The target was an ArsR family transcriptional regulator from Rhizobium: MPDQATVDRFRVHDAAHYLRNMSHQTRLRIVCVLAGGERSVGELQDALDMPQAAVSQQLAKLRSGGIVTERRTGRQVYYRVIHSETIDLLQMLSGMFPAGDRGRS

The starting design was an 87-residue minibinder: LPIFSDEEFQEIAKRIAEEILKLDDDDDDDDEFKINLAIALFLGIFKYRAKKMLENGASEEIAKEQEEYGKKAGKRLEELLKEAKKQ

This is the structural model for those sequences.
């Protein structure tokens, strides 16, 4: 039935897609840095100690997954988290698991 | 925010496990890290939903029940992901 399938798959599909994108060490680290404010690729390279190609590859996956977006100003490109809900979720998880993997380096 | 039955939460866990097992394998993450992270995020999503339900006027009973169903679904997600890893 369309209504039952739409309800289940719409929410489940969205949640699964989000979890798939976020369940990655490098992508999660990028999103955590961006939760503190928008950053350029160079700033992400410095914050994460990663080469440009690696950061750009993961940003492309986060962008296509609808988690981050870019904004151009002059010659600079900055990335930010699209939804404040993502930031809220990360903060909530940090508070729930203060000694958890997300709070340890 | 929709209210899900216990059965719907179990189906949610099953479908999420299926999508997670399709994660790309092109990087350095070990499977245990990915599984633990997915479980933590899954639980966080349903705790966040419970918080939003209260904000939107749902009773504390309904929000708590939904969170408890989410916890049960999280155990199901963990089982499914760990079984697949044994393969």
């Amino acid at each position: 039935m369309p209504d039952q399938a739409t309800v289940d798959r719409f929410r489940v599909h969205d949640a699964a897609h989000y979890l798939r994108n976020m369940s990655h060490q490098t992508r999660l680290r990028i999103v955590c840095v961006l939760a503190g404010g928008e950053r350029s690729v160079g700033e992400l390279q410095d914050a994460l100690d990663m080469p440009q190609a690696a950061v750009s590859q993961q940003l492309a996956k986060l962008r296509s997954g609808g988690i981050v977006t870019e904004r151009r100003t002059g010659r600079q490109v900055y990335y930010r988290v699209i939804h404040s809900e993502t930031i809220d979720l990360l903060q909530m998880l940090s508070g729930m698991f203060p000694a958890g993997d997300r709070g340890r380096s | 925010l929709p209210i899900f039955s216990d059965e719907e939460f179990q189906e949610i866990a099953k479908r999420i496990a299926e999508e997670i097992l399709k994660l790309d394998d092109d990087d350095d993450d070990d499977d245990e890290f990915k599984i633990n992270l997915a479980i933590a995020l899954f639980l966080g999503i349903f705790k966040y939903r419970a918080k939003k339900m209260l904000e939107n006027g749902a009773s504390e009973e309904i929000a708590k029940e939904q969170e408890e169903y989410g916890k049960k679904a999280g155990k199901r997600l963990e089982e499914l992901l760990k079984e697949a890893k044994k393969q």

The site was mostly helical. The binder's first helix lay against target Val12, Ala16 and Leu19, and the acidic loop after it ran past target Arg20, His24 and Gln25. Its second helix reached from target Gln25 across to Asp88, Leu89, Met92 and Leu93. All structures and binding effects here were computed, and it would take experiments to confirm them.

When the binder was edited by Phe4→Ile, Ala38→Met, Ala40→Pro and Leu41→Pro, it was predicted to bind less strongly. Binder Leu41 had nestled among target Leu19, Met22, Leu89 and Leu93, while the other three residues only grazed the target. The mutant could not be placed reliably. Adjacent prolines probably disrupted the second helix as well as removing that leucine, though no edit was tested alone. The starting design remained the parent sequence.

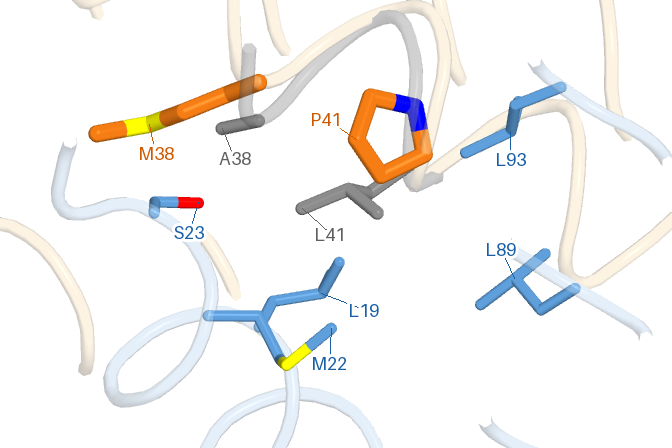
Leu41→Pro and Ala38→Met are laid onto the earlier pose, with old side chains gray, new ones orange, and target Leu19, Met22, Ser23, Leu89 and Leu93 blue. These views use one predicted model apiece and draw its polar contacts as dashes; the text follows the consensus of the predictions, so the two can differ.

With Glu19→Ala, Leu37→Phe, Leu41→Gly and Phe42→Met installed, the mutant was modelled as an inferior binder, again with an uncertain position. In the parent sequence, Glu19 had touched target Ala16, Leu37 had met target Ser23 and Leu28, and Phe42 had covered target Leu19. Glycine at binder position 41 was a plausible culprit, since it offers no side chain and tends to loosen helices, but any of the four could have contributed.

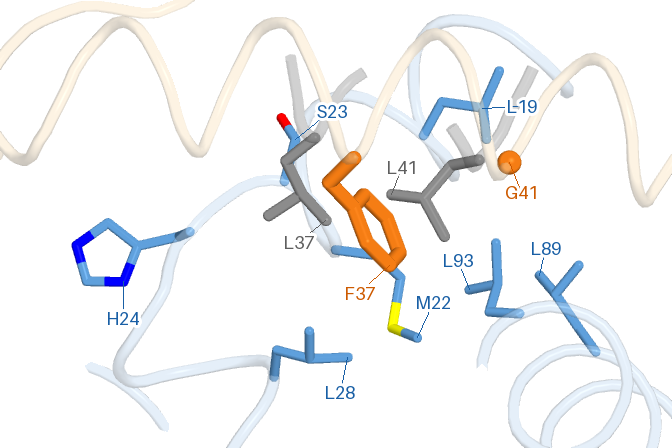
Leu37→Phe and Leu41→Gly are shown with target Leu19, Met22, Ser23, Leu28, Leu89 and Leu93.

Per the model, Ile16→Asp with Asp24→Met probably impaired recognition of the target severely. Binder Ile16 had rested on target Ala16 and Leu19, whereas binder Asp24 had no lasting partner. No dependable pose emerged. The likeliest explanation was the cost of pushing a carboxylate against a nonpolar patch, although the loop edit could not be excluded.

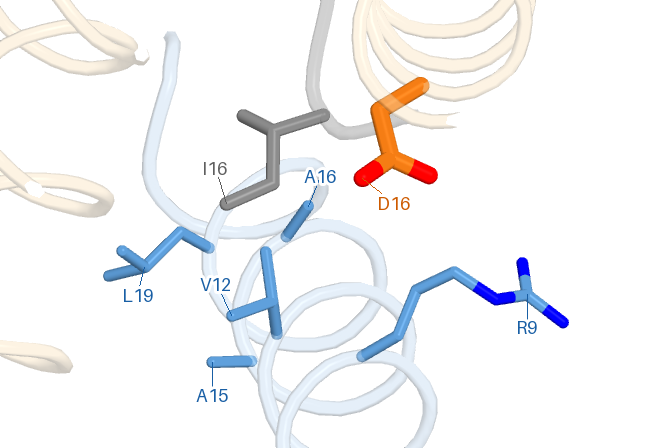
Ile16→Asp is shown with target Val12, Ala15, Ala16 and Leu19.

Glu8→Asp: a better predicted binder. Neither side chain at this first-helix position held a steady contact with the target. Farther along, the backbone of binder Asp24 gained a hydrogen bond to target Arg20, and binder Asp27 let go of target His24. Those distant shifts did not clearly explain the gain. The mutant became the parent sequence.

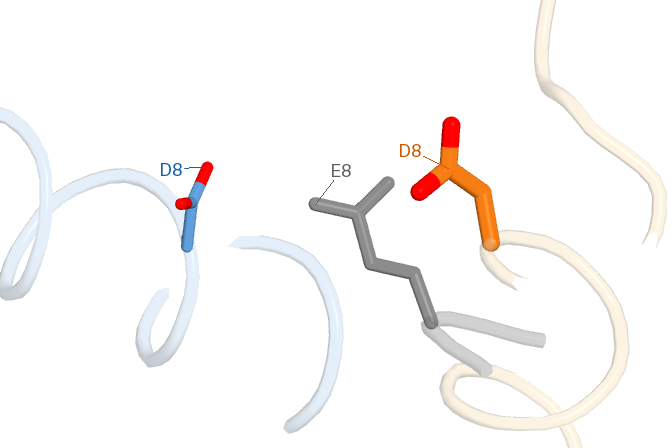
Binder Glu8→Asp is shown with the target's own Asp8.

The Glu19→Tyr mutant's computed binding underperformed the parent sequence. On the first helix, the glutamate had hydrogen-bonded to target His13 and touched Ala16. Tyrosine spread over target Val12, His13 and Ala16 but lost the hydrogen bond, suggesting that broader coverage did not repay the loss of a polar partner for the histidine.

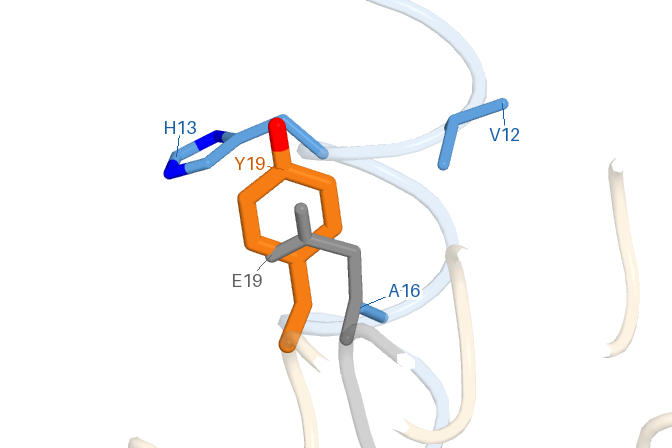
Glu19→Tyr is shown with target Val12, His13 and Ala16.

With Gly44→Ala, predicted binding held about steady. This second-helix glycine had only skimmed target Leu89, Met92 and Leu93, and alanine sat just as loosely by target Leu89, Met92 and Met96. There seemed to be room for a methyl group but little reward for it, and the edit was not kept.

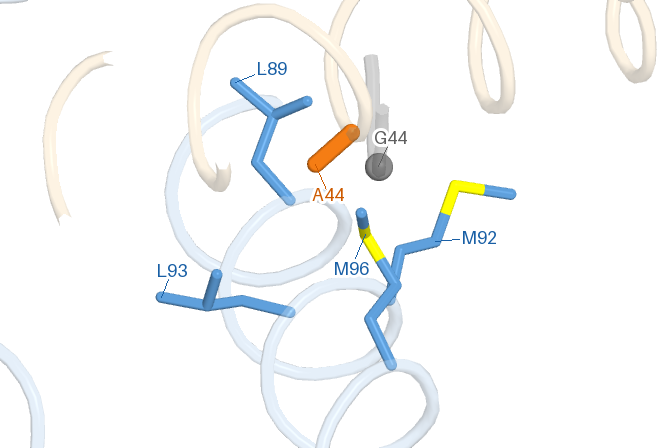
Gly44→Ala is shown with target Leu89, Met92, Leu93 and Met96.

When the binder was edited by Leu23→Ile, Ala38→Ile, Tyr48→Leu and Lys52→Arg, it was predicted to bind more strongly. Binder position 23 still lay against target His17 and Arg20, and position 38 kept its backbone hydrogen bond to target Ser23. Leu48 stayed on target Asp88 and Met92, giving up the tyrosine's hydrogen bond to Asp88 and its contact with Glu85. Binder Arg52 formed a salt bridge with target Asp88, where lysine had found no stable partner, and binder Asp27 paired with target Arg20 and Arg27. Better charge pairing may have helped, but this mutant could not apportion the credit. All four edits entered the parent sequence.

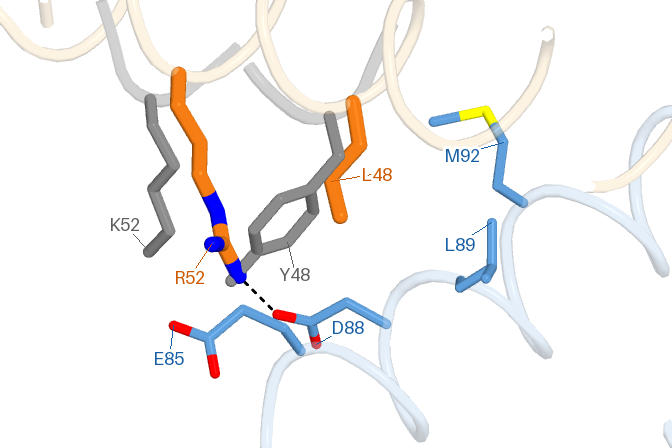
Tyr48→Leu and Lys52→Arg are shown with target Glu85, Asp88, Leu89 and Met92.

With Ile16→Tyr installed, the mutant proved an inferior binder in the model. Isoleucine had sat on target Ala16 and Leu19, while the ring reached target Val12, Ala15 and Leu19, leaving Ala16. Binder Asp27 also lost its salt bridge to target Arg20. Alanines allow helices to approach closely, so a bulky ring here may have shifted the binder enough to disturb the loop.

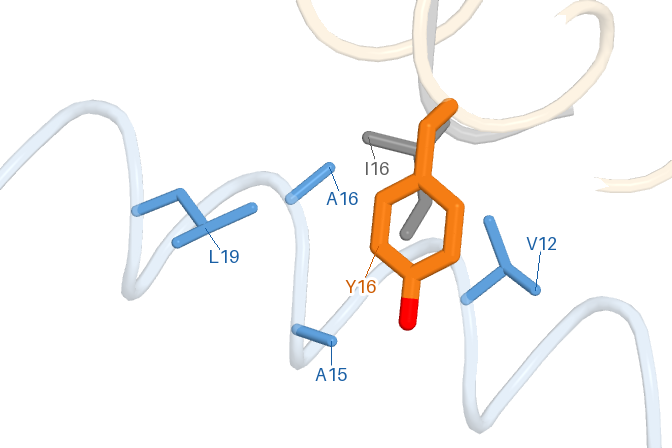
Ile16→Tyr is shown with target Val12, Ala15, Ala16 and Leu19.

Per the model, Ile20→Val with Asp25→Phe probably impaired recognition. The smaller valine still reached target Ala16, but phenylalanine found no lasting contact where aspartate had paired with target Arg20. Binder Asp27 lost its bridge to that arginine too. The lost charge pairing was a reasonable suspect, although a cost from trimming binder position 20 remained possible.

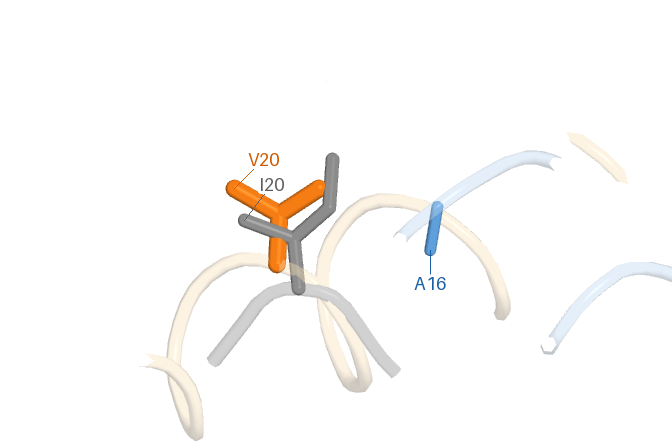
Ile20→Val is shown with target Ala16.

Asp25→Pro, Ile38→Arg, Leu48→Tyr and Glu67→Ile: a far worse predicted binder. Binder Arg38 hydrogen-bonded to target Ser23 but brought a positive charge close to target Arg20, which also lost its salt bridges to binder positions 25 and 27. Tyr48 regained contact with target Glu85, and position 67, on the third helix, stayed out of the interface. Trading attraction for repulsion around target Arg20 could account for much of the drop, though the edits were not separated.

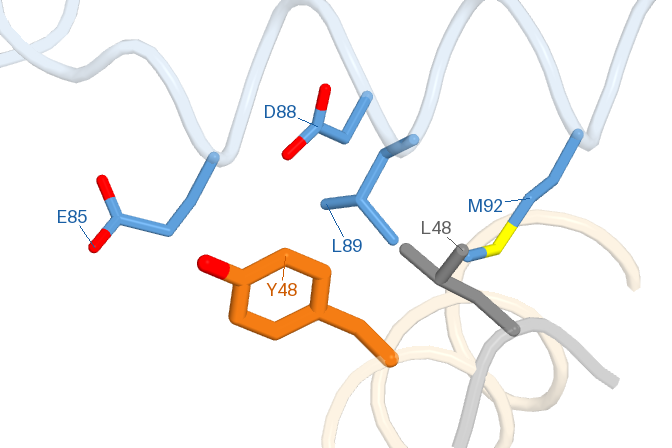
Leu48→Tyr is shown with target Glu85, Asp88, Leu89 and Met92.

The mutant carrying Ile16→Phe, Phe33→Ser, Lys47→Phe and Leu48→Asn underperformed the parent sequence in modelled binding. Phe16 added target Val12 and Ala15 to the isoleucine's contacts, and Phe47 lay on target Met92 as lysine had. However, Ser33 no longer reached target Gln25, and Asn48 kept target Met92 but left Asp88. The binder also lost its hydrogen bond to target Ser23 and its salt bridge to Asp88. The losses were too scattered to blame on one edit.

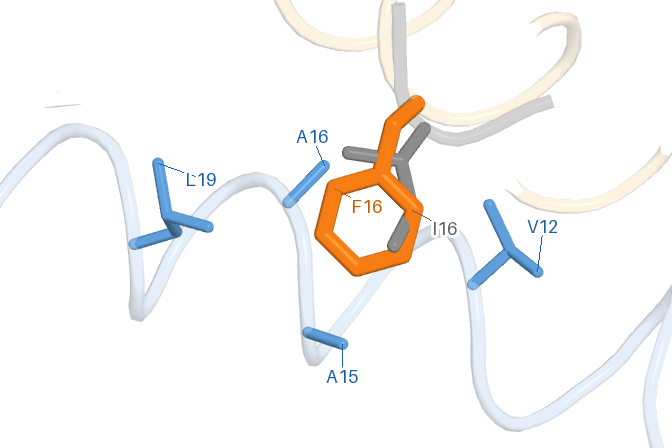
Ile16→Phe is shown with target Val12, Ala15, Ala16 and Leu19.

With Arg52→Ile, computed binding held roughly steady. The salt bridge from the second helix to target Asp88 disappeared, and isoleucine put nothing in its place. The bridge therefore seemed to be worth little, as often happens when water competes for exposed charges. Arg52 stayed in the parent sequence.

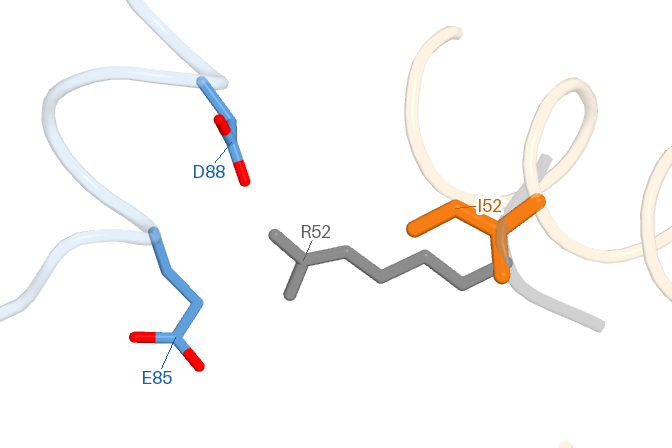
Arg52→Ile is shown with target Glu85 and Asp88.

When the binder was edited by Ile23→Leu, it was expected to bind less strongly. Leucine kept contact with target Arg20 but lost His17, and binder Asp25 and Asp27 both lost their salt bridges to that arginine. This reversion isolated one of the four edits adopted together and supported a real contribution from Ile23. Its branch near the backbone may have helped position the acidic loop.

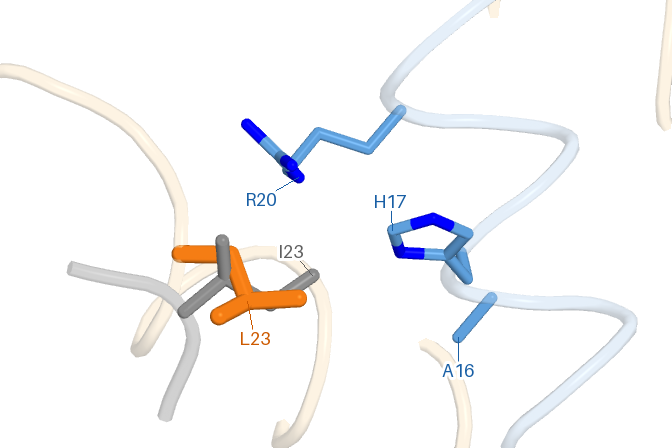
Ile23→Leu is shown with target Ala16, His17 and Arg20.

With Arg15→His and Arg52→Asp installed, the mutant was predicted to be an inferior binder. His15 kept the first helix's contact with target Val12 and added Val7, while Asp52 lost the bridge to target Asp88. Since isoleucine had shed that bridge harmlessly, its absence was an unlikely explanation. Either a negative charge near target Glu85 and Asp88 or the histidine edit may have carried the cost.

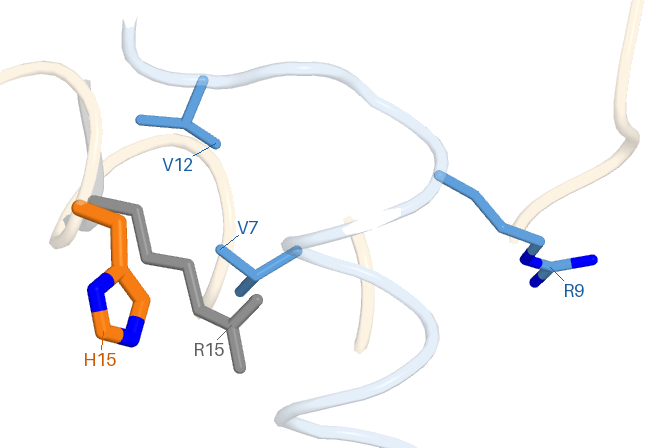
Arg15→His is shown with target Val7, Arg9 and Val12.

Per the model, Ile20→Leu probably enhanced recognition. Isoleucine had touched only target Ala16, whereas leucine also reached target Arg20, and binder Glu19 regained its hydrogen bond to target His13. Moving the branch outward plausibly let the side chain lean on the arginine's nonpolar stem. Binder Ile16 lost contact with target Ala16, and binder Ile38 its hydrogen bond to target Ser23, but the mutant became the parent sequence.

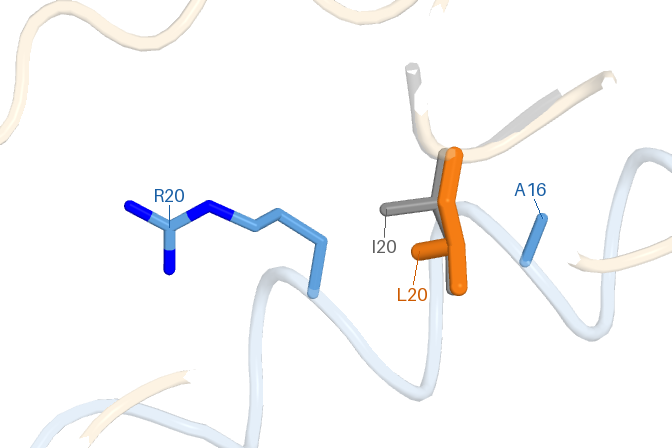
Binder Ile20→Leu is shown with target Ala16 and Arg20.

Asp25→Pro with Arg52→Lys: a much worse binder in the prediction. Proline abolished the salt bridge from position 25 to target Arg20, and lysine scarcely reached target Asp88. Binder Glu19 and Ile23 also came away from target His13 and His17, respectively. Given the tolerance for isoleucine at position 52, the proline was the stronger suspect, as it both removed a charge and constrained the loop.

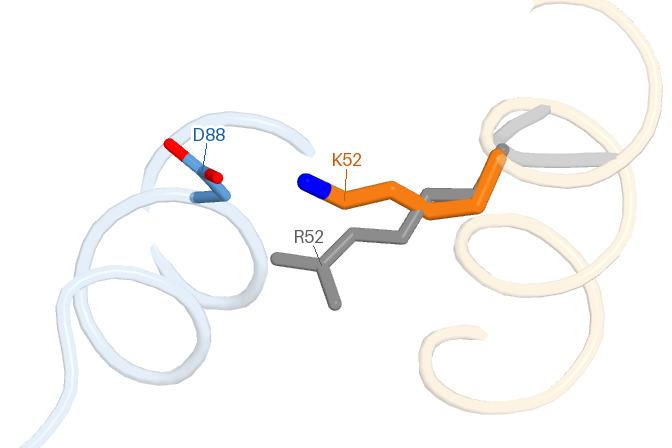
Arg52→Lys is shown with target Asp88, with the old binder laid onto the new pose.

The Ile38→Ala and Arg52→Lys mutant's predicted binding fell short of the parent sequence. Binder position 38 exchanged packing against target Ser23 for a backbone hydrogen bond, and Lys52 paired with target Glu85 instead of Asp88. In the loop, Asp27 lost its bridges to target Arg20 and Arg27, Asp26 picked up the latter, and Ile23 left target His17. The new polar contacts apparently did not compensate, though either edit could have been responsible.

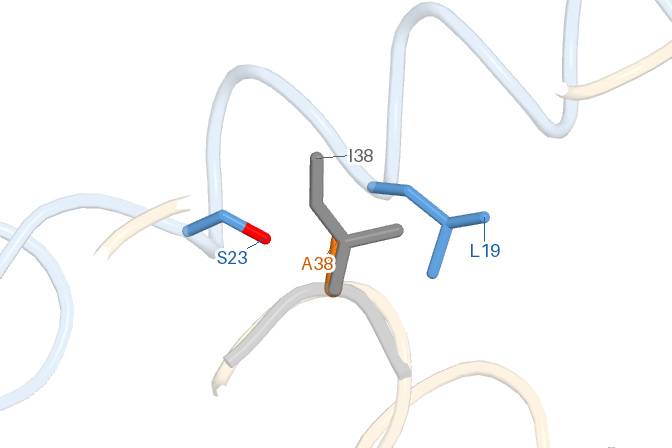
Ile38→Ala is shown with target Leu19 and Ser23.

With Phe33→Val and Gly44→Ala, modelled binding improved. Valine preserved the contact with target Gln25, which binder Leu37 now shared, and Ala44 settled against target Leu93, where glycine had made only glancing contacts nearby. Binder Ile38 recovered its backbone hydrogen bond to target Ser23. Alanine alone had been neutral in an earlier parent sequence, so the gain could have come from valine, the pairing or the changed background. Both edits were carried forward.

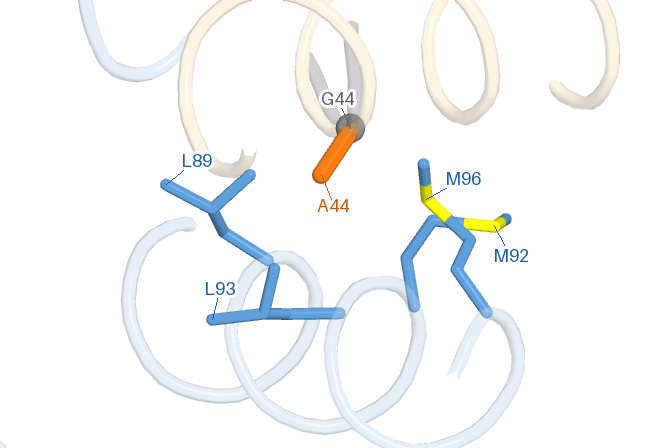
Gly44→Ala is shown with target Leu89, Met92, Leu93 and Met96.

When the binder was edited by Leu21→Ile, it was predicted to bind about as strongly as before. Neither residue at this first-helix position engaged the target consistently, so exchanging similar hydrophobic side chains presumably left the interface alone. The parent sequence kept leucine.

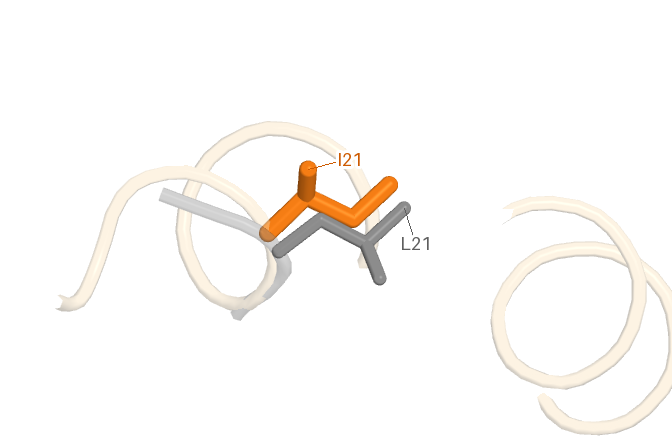
Leu21→Ile is shown, with no target residue close enough to draw.

The best design overall, predicted to bind far better than the start, combined Glu8→Asp, Ile20→Leu, Leu23→Ile, Phe33→Val, Ala38→Ile, Gly44→Ala, Tyr48→Leu and Lys52→Arg: LPIFSDEDFQEIAKRIAEELLKIDDDDDDDDEVKINLIIALFLAIFKLRAKRMLENGASEEIAKEQEEYGKKAGKRLEELLKEAKKQ

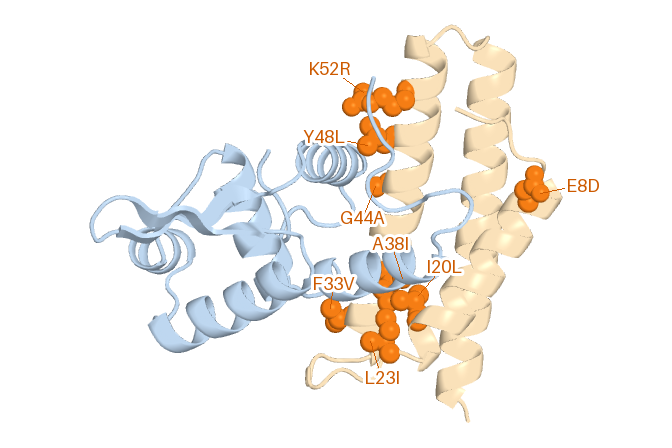
The final complex is shown with the target pale blue, the binder pale orange, and side chains that differ from the start as orange spheres.

For this target, the predictions favored two helices with closely fitting aliphatic side chains and an acidic loop between them. On the binder's first helix, that meant Ile16 against target Val12, Ala15 and Ala16, leucine at position 20, and glutamate over tyrosine at position 19, beside target His13. In the loop, they preferred Ile23 against target His17 and Arg20, with binder Asp25, Asp26, Asp27 and Asp29 facing the basic patch of target Arg20, Arg27 and Lys61.

On the second helix, the favored design placed Val33, Leu37 and Ile38 along target Ser23 to Gln25. Binder Leu41, Ala44, Ile45 and Leu48 covered the nonpolar surface of target Met22, Leu89, Met92 and Leu93. Support for these choices came mostly from contacts and combined edits, while the salt bridge from binder Arg52 appeared optional.

The predictions argued against aromatic or acidic residues at binder position 16, proline or glycine in place of Leu41, loss of Asp25 (especially to proline), and added positive charge beside target Arg20, though most of these warnings also rested on combined edits. Among single edits, side-chain shape counted for more than added bulk, and even the choice between leucine and isoleucine changed predicted binding where the residue faced the target.